Engineer: The target is a sulfate transporter from Dactylosporangium, possibly just one domain of it: MISVDGELTVMNAAEQHERLLRALGDSPLEVGLAGVTELDTAGLQVLLLLSREAARRGVAVSFAGHSPAVLDVLELVGLSPSLEVDS

The starting binder is a 125-residue nanobody: QVQLVESGGGVVQPGRSLRLSCAASGSISNIVLMGWYRQAPGKQRELVASIISYDGSPNYADSVKGRFTISRDNSKNTMYLQMNSLKPEDTAVYYCYADKLPSITSGSFTFEVYWGQGTQVTVSS

Here is the predicted structure of the unmutated complex.
């Protein structure tokens, strides 16, 4: 498991993307997010691009231990089912 | 389930332009990113461009920066790829894709991915 601690934002997105890609090998990768204190949409794109590259290589990636900062962003961009807006 | 339908492919001469469209339908709530991959004969699929649904933030492969523009129309759940200054190297099947965020119920998650059937783009003189 590799962890992301602190910010995952436009300020460090490229660096974190490269770090996570280097950790992506031939075995399944679990990415720990419990230590993420701030996430923006640039940081979210890092997670999505990592998932797509892993799928291209045929390697599984999962994300574990999401923090309040991560949940806030996921709810905002995904319009969580618990906040139902379909009408 | 999400259905993705591409259109706009064709055969063009080098230097010309094409615009690809991808219409999303079905259970399209929680699509967080849409984008384009392409696959040339004998090669692996490669990222071309992507766009975050929430704020429209784009991302491009280096090989297409400055020539291709990704955009979306929120009211129609449709994404576009404007391809200018096309080169023979851009010849490929272009696949629309979408990443959907599932319900978070357990403290871990993966993104769900959906693919279109692809549209052929051929650039030749």
């Amino acid at each position: 498991m590799i962890s992301v601690d602190g910010e995952l934002t436009v300020m460090n997105a490229a660096e974190q993307h490269e770090r996570l890609l280097r950790a992506l090998g031939d075995s399944p990768l679990e990415v720990g997010l419990a230590g993420v204190t701030e996430l923006d949409t640039a940081g979210l794109q890092v997670l999505l691009l990592l998932s797509r590259e892993a799928a291209r290589r045929g390697v599984a990636v999962s994300f574990a231990g999401h923090s309040p900062a991560v949940l806030d962003v996921l709810e905002l961009v995904g319009l969580s089912p618990s906040l139902e807006v379909d009408s | 389930q999400v259905q993705l339908v591409e259109s706009g492919g064709g055969v063009v001469q080098p230097g010309r332009s094409l615009r690809l469209s991808c219409a999303a339908s079905g259970s399209i709530s929680n699509i967080v990113l849409m984008g384009w991959y392409r696959q040339a004969p004998g090669k692996q699929r490669e990222l071309v461009a992507s766009i975050i649904s929430y704020d429209g933030s784009p991302n491009y492969a280096d090989s297409v920066k400055g020539r291709f523009t990704i955009s979306r129309d929120n009211s129609k759940n449709t994404m576009y790829l404007q391809m200018n200054s096309l080169k023979p190297e851009d010849t490929a099947v272009y696949y629309c894709y979408a990443d959907k965020l599932p319900s978070i119920t357990s403290g871990s998650f993966t993104f769900e991915v959906y693919w279109g059937q692809g549209t052929q783009v051929t650039v030749s003189s």

Numbering sequentially along each chain, where do they meet?

Analyst: Every structure and binding outcome here is computed, not measured. The target offers helical residues, including T41, Q45, L48, R52, L74 and V77, beside a strand running from V61 to A64. The binder's CDR1, CDR2 and framework meet the helices, while CDR3 also reaches along the strand.

Engineer: The first trial is I52V/Y54W/G107L/F111L. Binder I52 touches target T41 and Q45, Y54 touches T41, L76 and V77, G107 hydrogen-bonds to G65, and F111 rests on L47, L48 and F63. Is predicted binding up, down, or flat?

Analyst: Down. No reliable pose emerges, and no single edit can be blamed.

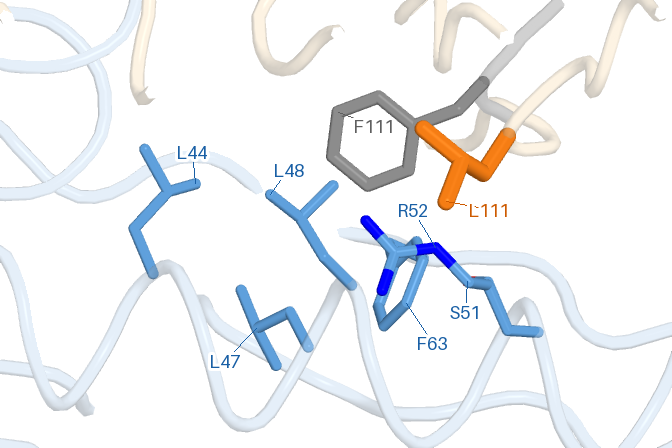
F111L near target L47, L48 and F63, with the old side chain gray, the new one orange and target residues blue. In every panel, a dashed line is a polar contact in that particular model; the description keeps to bonds found in a majority of the models.

Engineer: Take S50P/I52L/D99G/G107P. Besides those I52 and G107 contacts, binder S50 hydrogen-bonds to target Q45, and D99 touches L48 and salt-bridges R52. Does the modelled hold change?

Analyst: Yes, it weakens, and the pose is uncertain. Losing the salt bridge or constraining the backbone with prolines could each contribute.

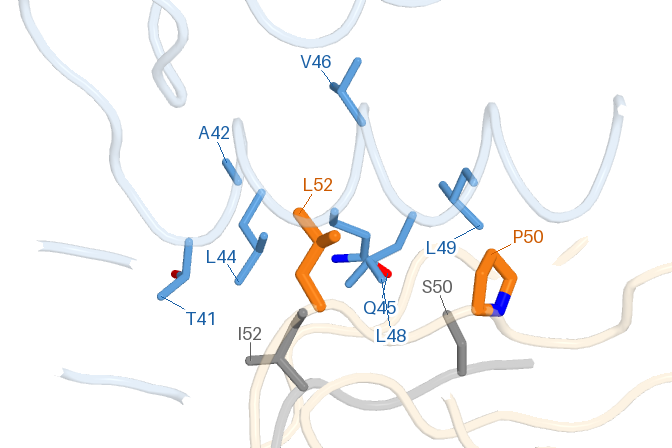
I52L and S50P, laid onto the earlier pose, near target T41, Q45 and L49.

Engineer: What is expected of I52F alone, at that contact with target T41 and Q45?

Analyst: Probably much improved binding, making it the incumbent, our running best. F52 keeps both contacts and adds target L44, so the ring likely fills the helical surface better. Binder Y37 gains a hydrogen bond to target R52, while binder Q44 and D55 lose theirs.

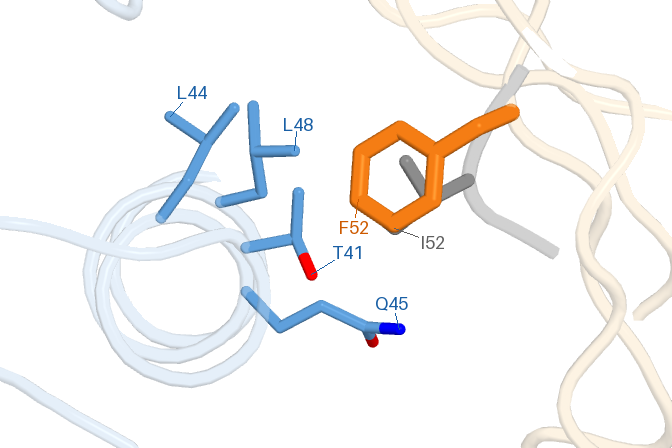
I52F beside target T41, L44, Q45 and L48.

Engineer: Y54K replaces the tyrosine lying against target T41, L76 and V77. Up, down, or flat?

Analyst: Far down in the prediction, with no dependable pose. Charged lysine is probably a poor substitute for a ring against leucine and valine.

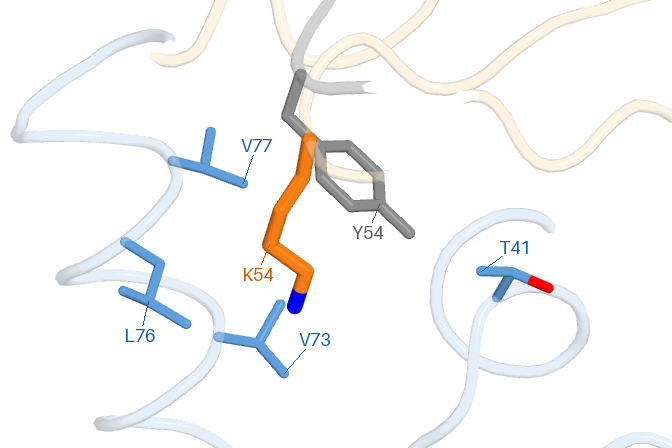
Y54K beside target T41, L76 and V77.

Engineer: Consider N30F/Y54W/D99E/F111R. Binder N30 grazes target G78 and S80, Y54 and D99 sit as before, and F111 now also meets target L44 and S51. Does the binder hold differently?

Analyst: Yes, its predicted hold is far weaker, and its placement is unclear. Arginine in a hydrophobic patch is a plausible cause, but it isn't isolated.

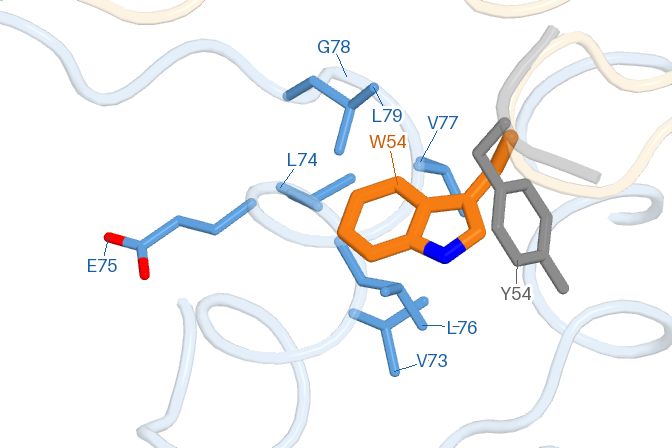
Y54W, laid onto the earlier pose, near target L76, V77 and G78.

Engineer: What should we expect from I104Y, where the CDR3 isoleucine touches target L74?

Analyst: Probably improved binding, and the edit carries forward. Y104 retains L74 and adds a backbone hydrogen bond with target H66, which may help anchor the loop.

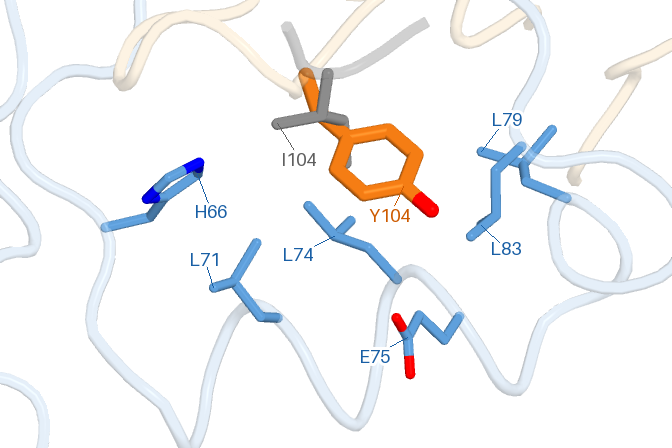
I104Y near target H66, L74 and L79.

Engineer: Next is F109I. Binder F109 nestles among target L33, F63, H66, V70 and L74, pairing backbones with F63. Which way does binding go?

Analyst: Sharply down, as modelled, without a trustworthy pose. In this version of CDR3, the smaller side chain may leave the pocket underfilled.

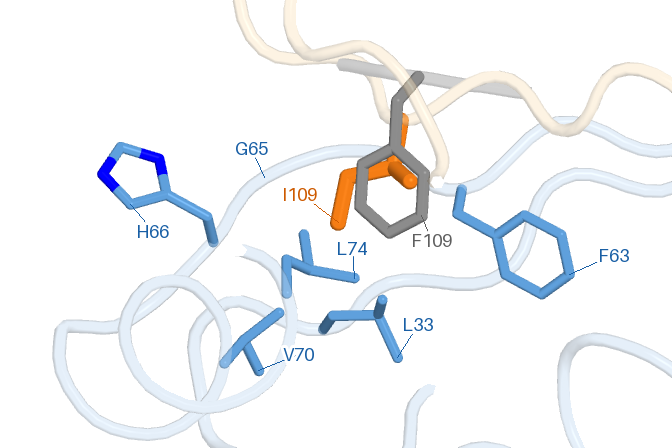
F109I among target L33, F63, H66, V70 and L74.

Engineer: D55I changes a CDR2 aspartate that now has no lasting target contact. Any difference in hold?

Analyst: Yes, a large predicted loss, although I55 reaches target T41 and binder F52 gains target L48. The contacts don't explain it.

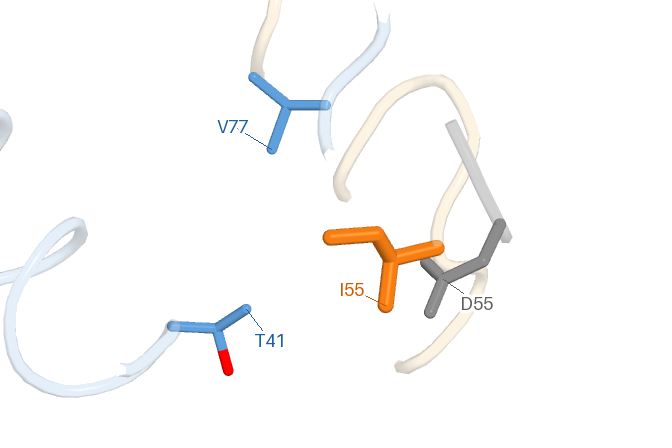
D55I near target T41 and V77.

Engineer: What is expected of Y54K on this incumbent, where the tyrosine touches target L76 and V77?

Analyst: Probably greatly diminished binding. The pose is again unresolved, consistent with that hydrophobic patch disfavoring lysine.

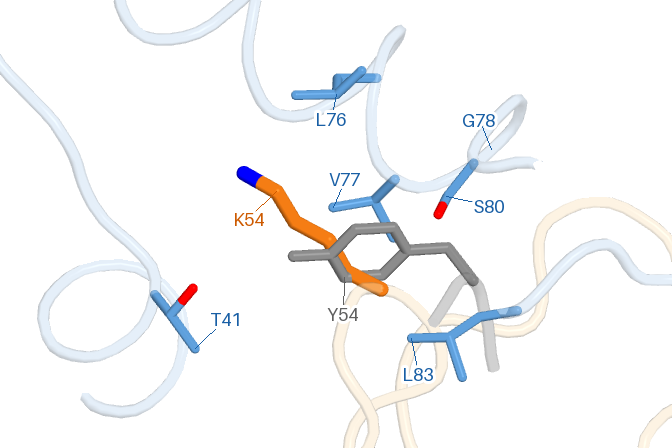
Y54K near target T41, L76, V77 and G78.

Engineer: L101Y replaces a CDR3 leucine against target L74 and L79. Up, down, or flat?

Analyst: Predicted binding is far down. Y101 keeps both partners, but binder F109 loses target L74, suggesting that the added bulk crowds its neighbors.

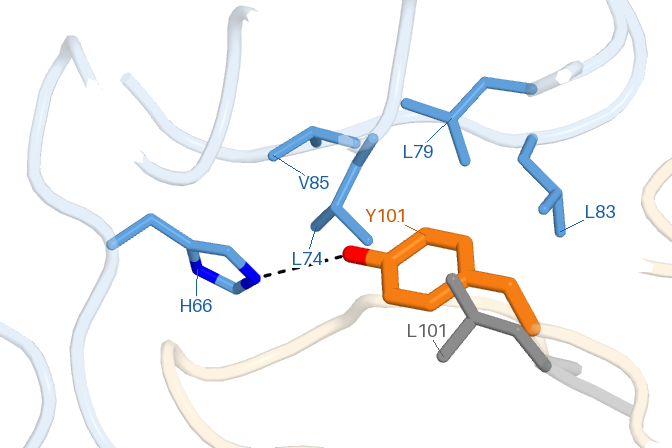
L101Y beside target L74 and L79.

Engineer: With P102I, replacing a CDR3 proline that only brushes target E84, does the hold change?

Analyst: Yes, it is predicted to hold better, and becomes the incumbent. I102 has no stable contact, and binder G107 loses its bond to target G65. The contacts offer no explanation, though removing proline may relax the loop.

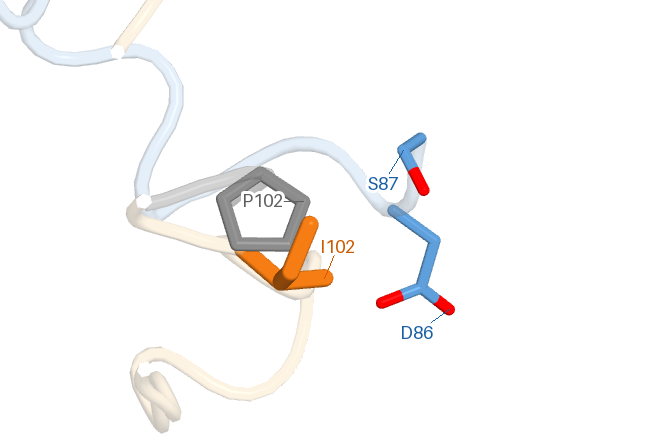
P102I near target D86 and S87.

Engineer: Now L101A/G107S/S108T/E112A. Binder L101 touches target L74, G107 skims G65 and H66, S108 skims F63 and A64, and E112 has no steady partner. What is the expected outcome?

Analyst: Probably improved binding, and all four carry forward. A101 meets target L79, S107 restores the backbone bond to G65, and T108 rests on A64. Binder Y104 gains packing against target H66 and L74. The loop may seat better, but this trial credits no individual edit.

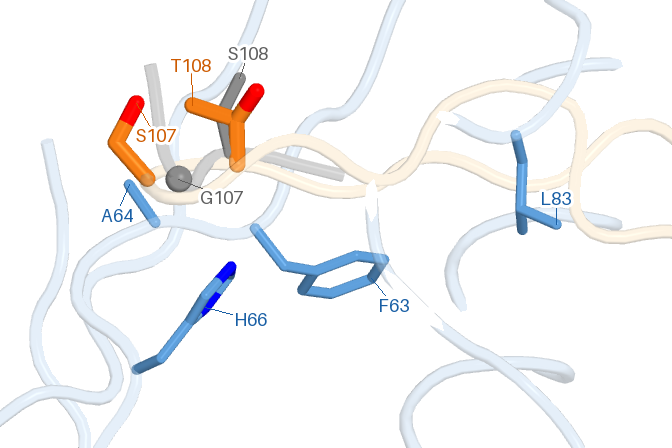
G107S and S108T near target F63, A64 and H66.

Engineer: I102R replaces an isoleucine at the fringe of target E84, V85 and D86. Up, down, or flat?

Analyst: Far down, by prediction. R102 salt-bridges target D86, but binder Y104 loses its packing against target H66, L74 and L79. The charge pair may pull the loop away from more valuable contacts.

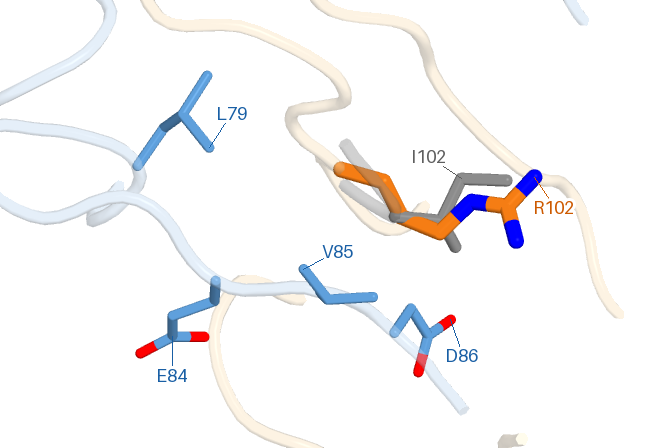
I102R near target E84, V85 and D86.

Engineer: Does T110Y alter the hold? That binder threonine sits against target S62.

Analyst: Yes, the computed hold is much weaker. Y110 only skims the strand, and packing is lost between binder D99 and target R52, and between binder Y104 and target H66. A compact, strand-favoring residue probably fits better.

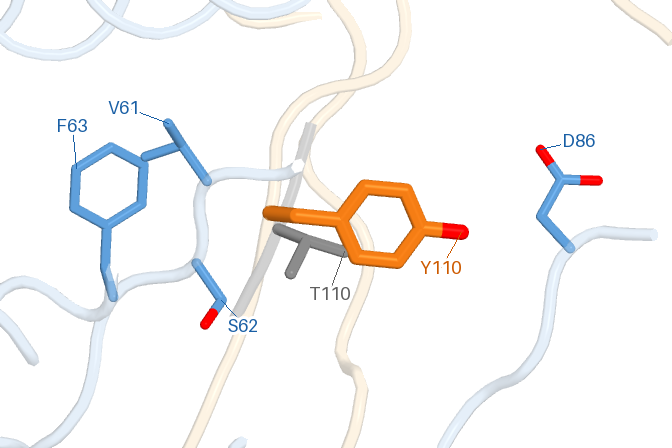
T110Y beside target V61, S62 and F63.

Engineer: What is expected of I102V, at that light contact with target E84, V85 and D86?

Analyst: Probably unchanged binding, so I102 stays. Valine still grazes E84 and D86, and the missing methyl group seems to matter little.

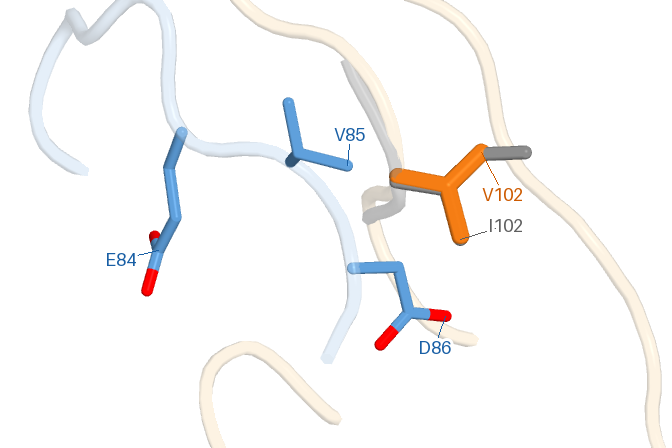
I102V near target E84, V85 and D86.

Engineer: F109I comes up on the present incumbent. The ring touches target L33, L47, F63, H66, V70 and L74, with the backbone bonded to F63. Up, down, or flat?

Analyst: Up in this prediction, and it is kept. I109 preserves the backbone bond and contacts with target F63, H66 and L74. The contacts don't explain the reversal, but the intervening CDR3 edits may have changed which side chain fits.

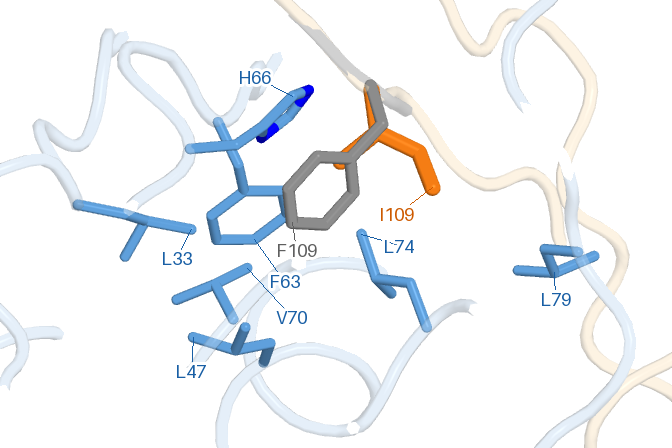
F109I among target L47, F63, H66 and L74.

Engineer: A101L restores leucine where alanine touches target L79. Does the binder hold differently?

Analyst: Yes, far less well in the model. Leucine still meets L79, but binder Y104 loses that partner, T108 loses its hydrogen bond with target H66, and I109 its packing against target F63. A small residue here likely lets the loop settle.

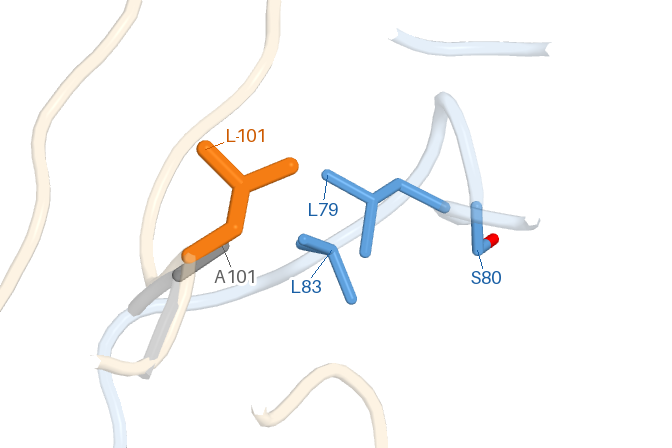
A101L near target L79, S80 and L83.

Engineer: What is expected of S106L, where the CDR3 serine lightly brushes target H66 and P81?

Analyst: Probably unchanged binding, so the incumbent stands. L106 rests against target P81, a contact that apparently adds little.

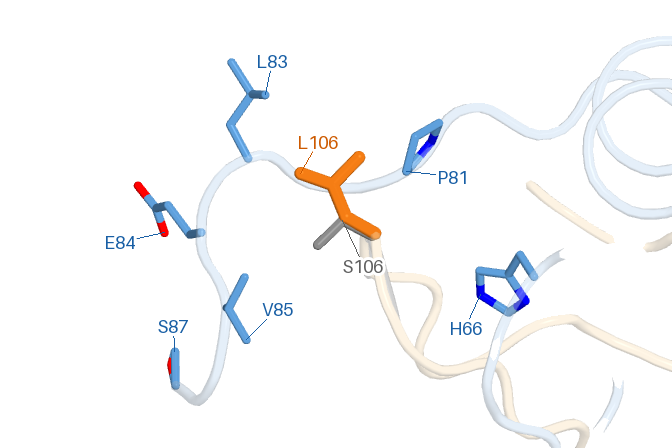
S106L near target H66, P81 and L83.

Engineer: Which design comes out best overall?

Analyst: The one carrying I52F/L101A/P102I/I104Y/G107S/S108T/F109I/E112A, with a confidently modelled interface and far better predicted binding than the start: QVQLVESGGGVVQPGRSLRLSCAASGSISNIVLMGWYRQAPGKQRELVASIFSYDGSPNYADSVKGRFTISRDNSKNTMYLQMNSLKPEDTAVYYCYADKAISYTSSTITFAVYWGQGTQVTVSS

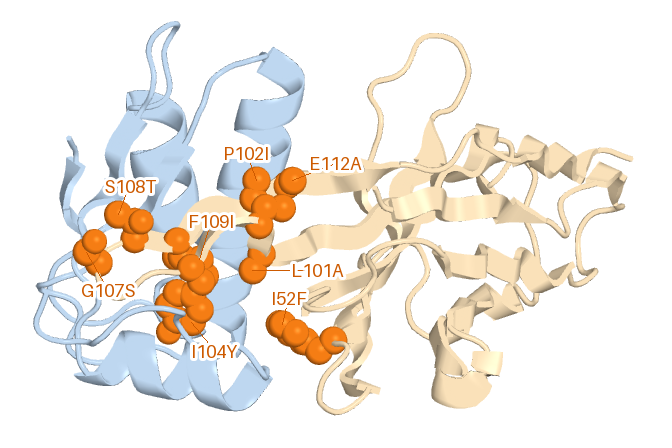
The final complex, with the target pale blue, the binder pale orange and side chains that differ from the start as orange spheres.

Engineer: So what does this target want from a binder?

Analyst: On the helices, the predictions favor aromatic packing: binder F52 against target T41 and Q45, and Y54 against L76 and V77. The best design also retains binder F111 against target L48 and F63, and surrounds target R52 with Y37, Y97 and acidic D99, though no single edit tests those.

Along the strand and adjoining loop, they favor a close-fitting CDR3, with backbone bonds from binder I109 and S107 to target F63 and G65. That goes with small A101, compact T110, isoleucine or valine at 102, and Y104 spread across target H66, L74 and L79. Isoleucine at 109 is favored only in the edited loop.

They disfavor lysine at binder position 54, isoleucine at 55, bulk at 101, tyrosine at 110, and arginine at 102, where a new salt bridge comes with lost packing.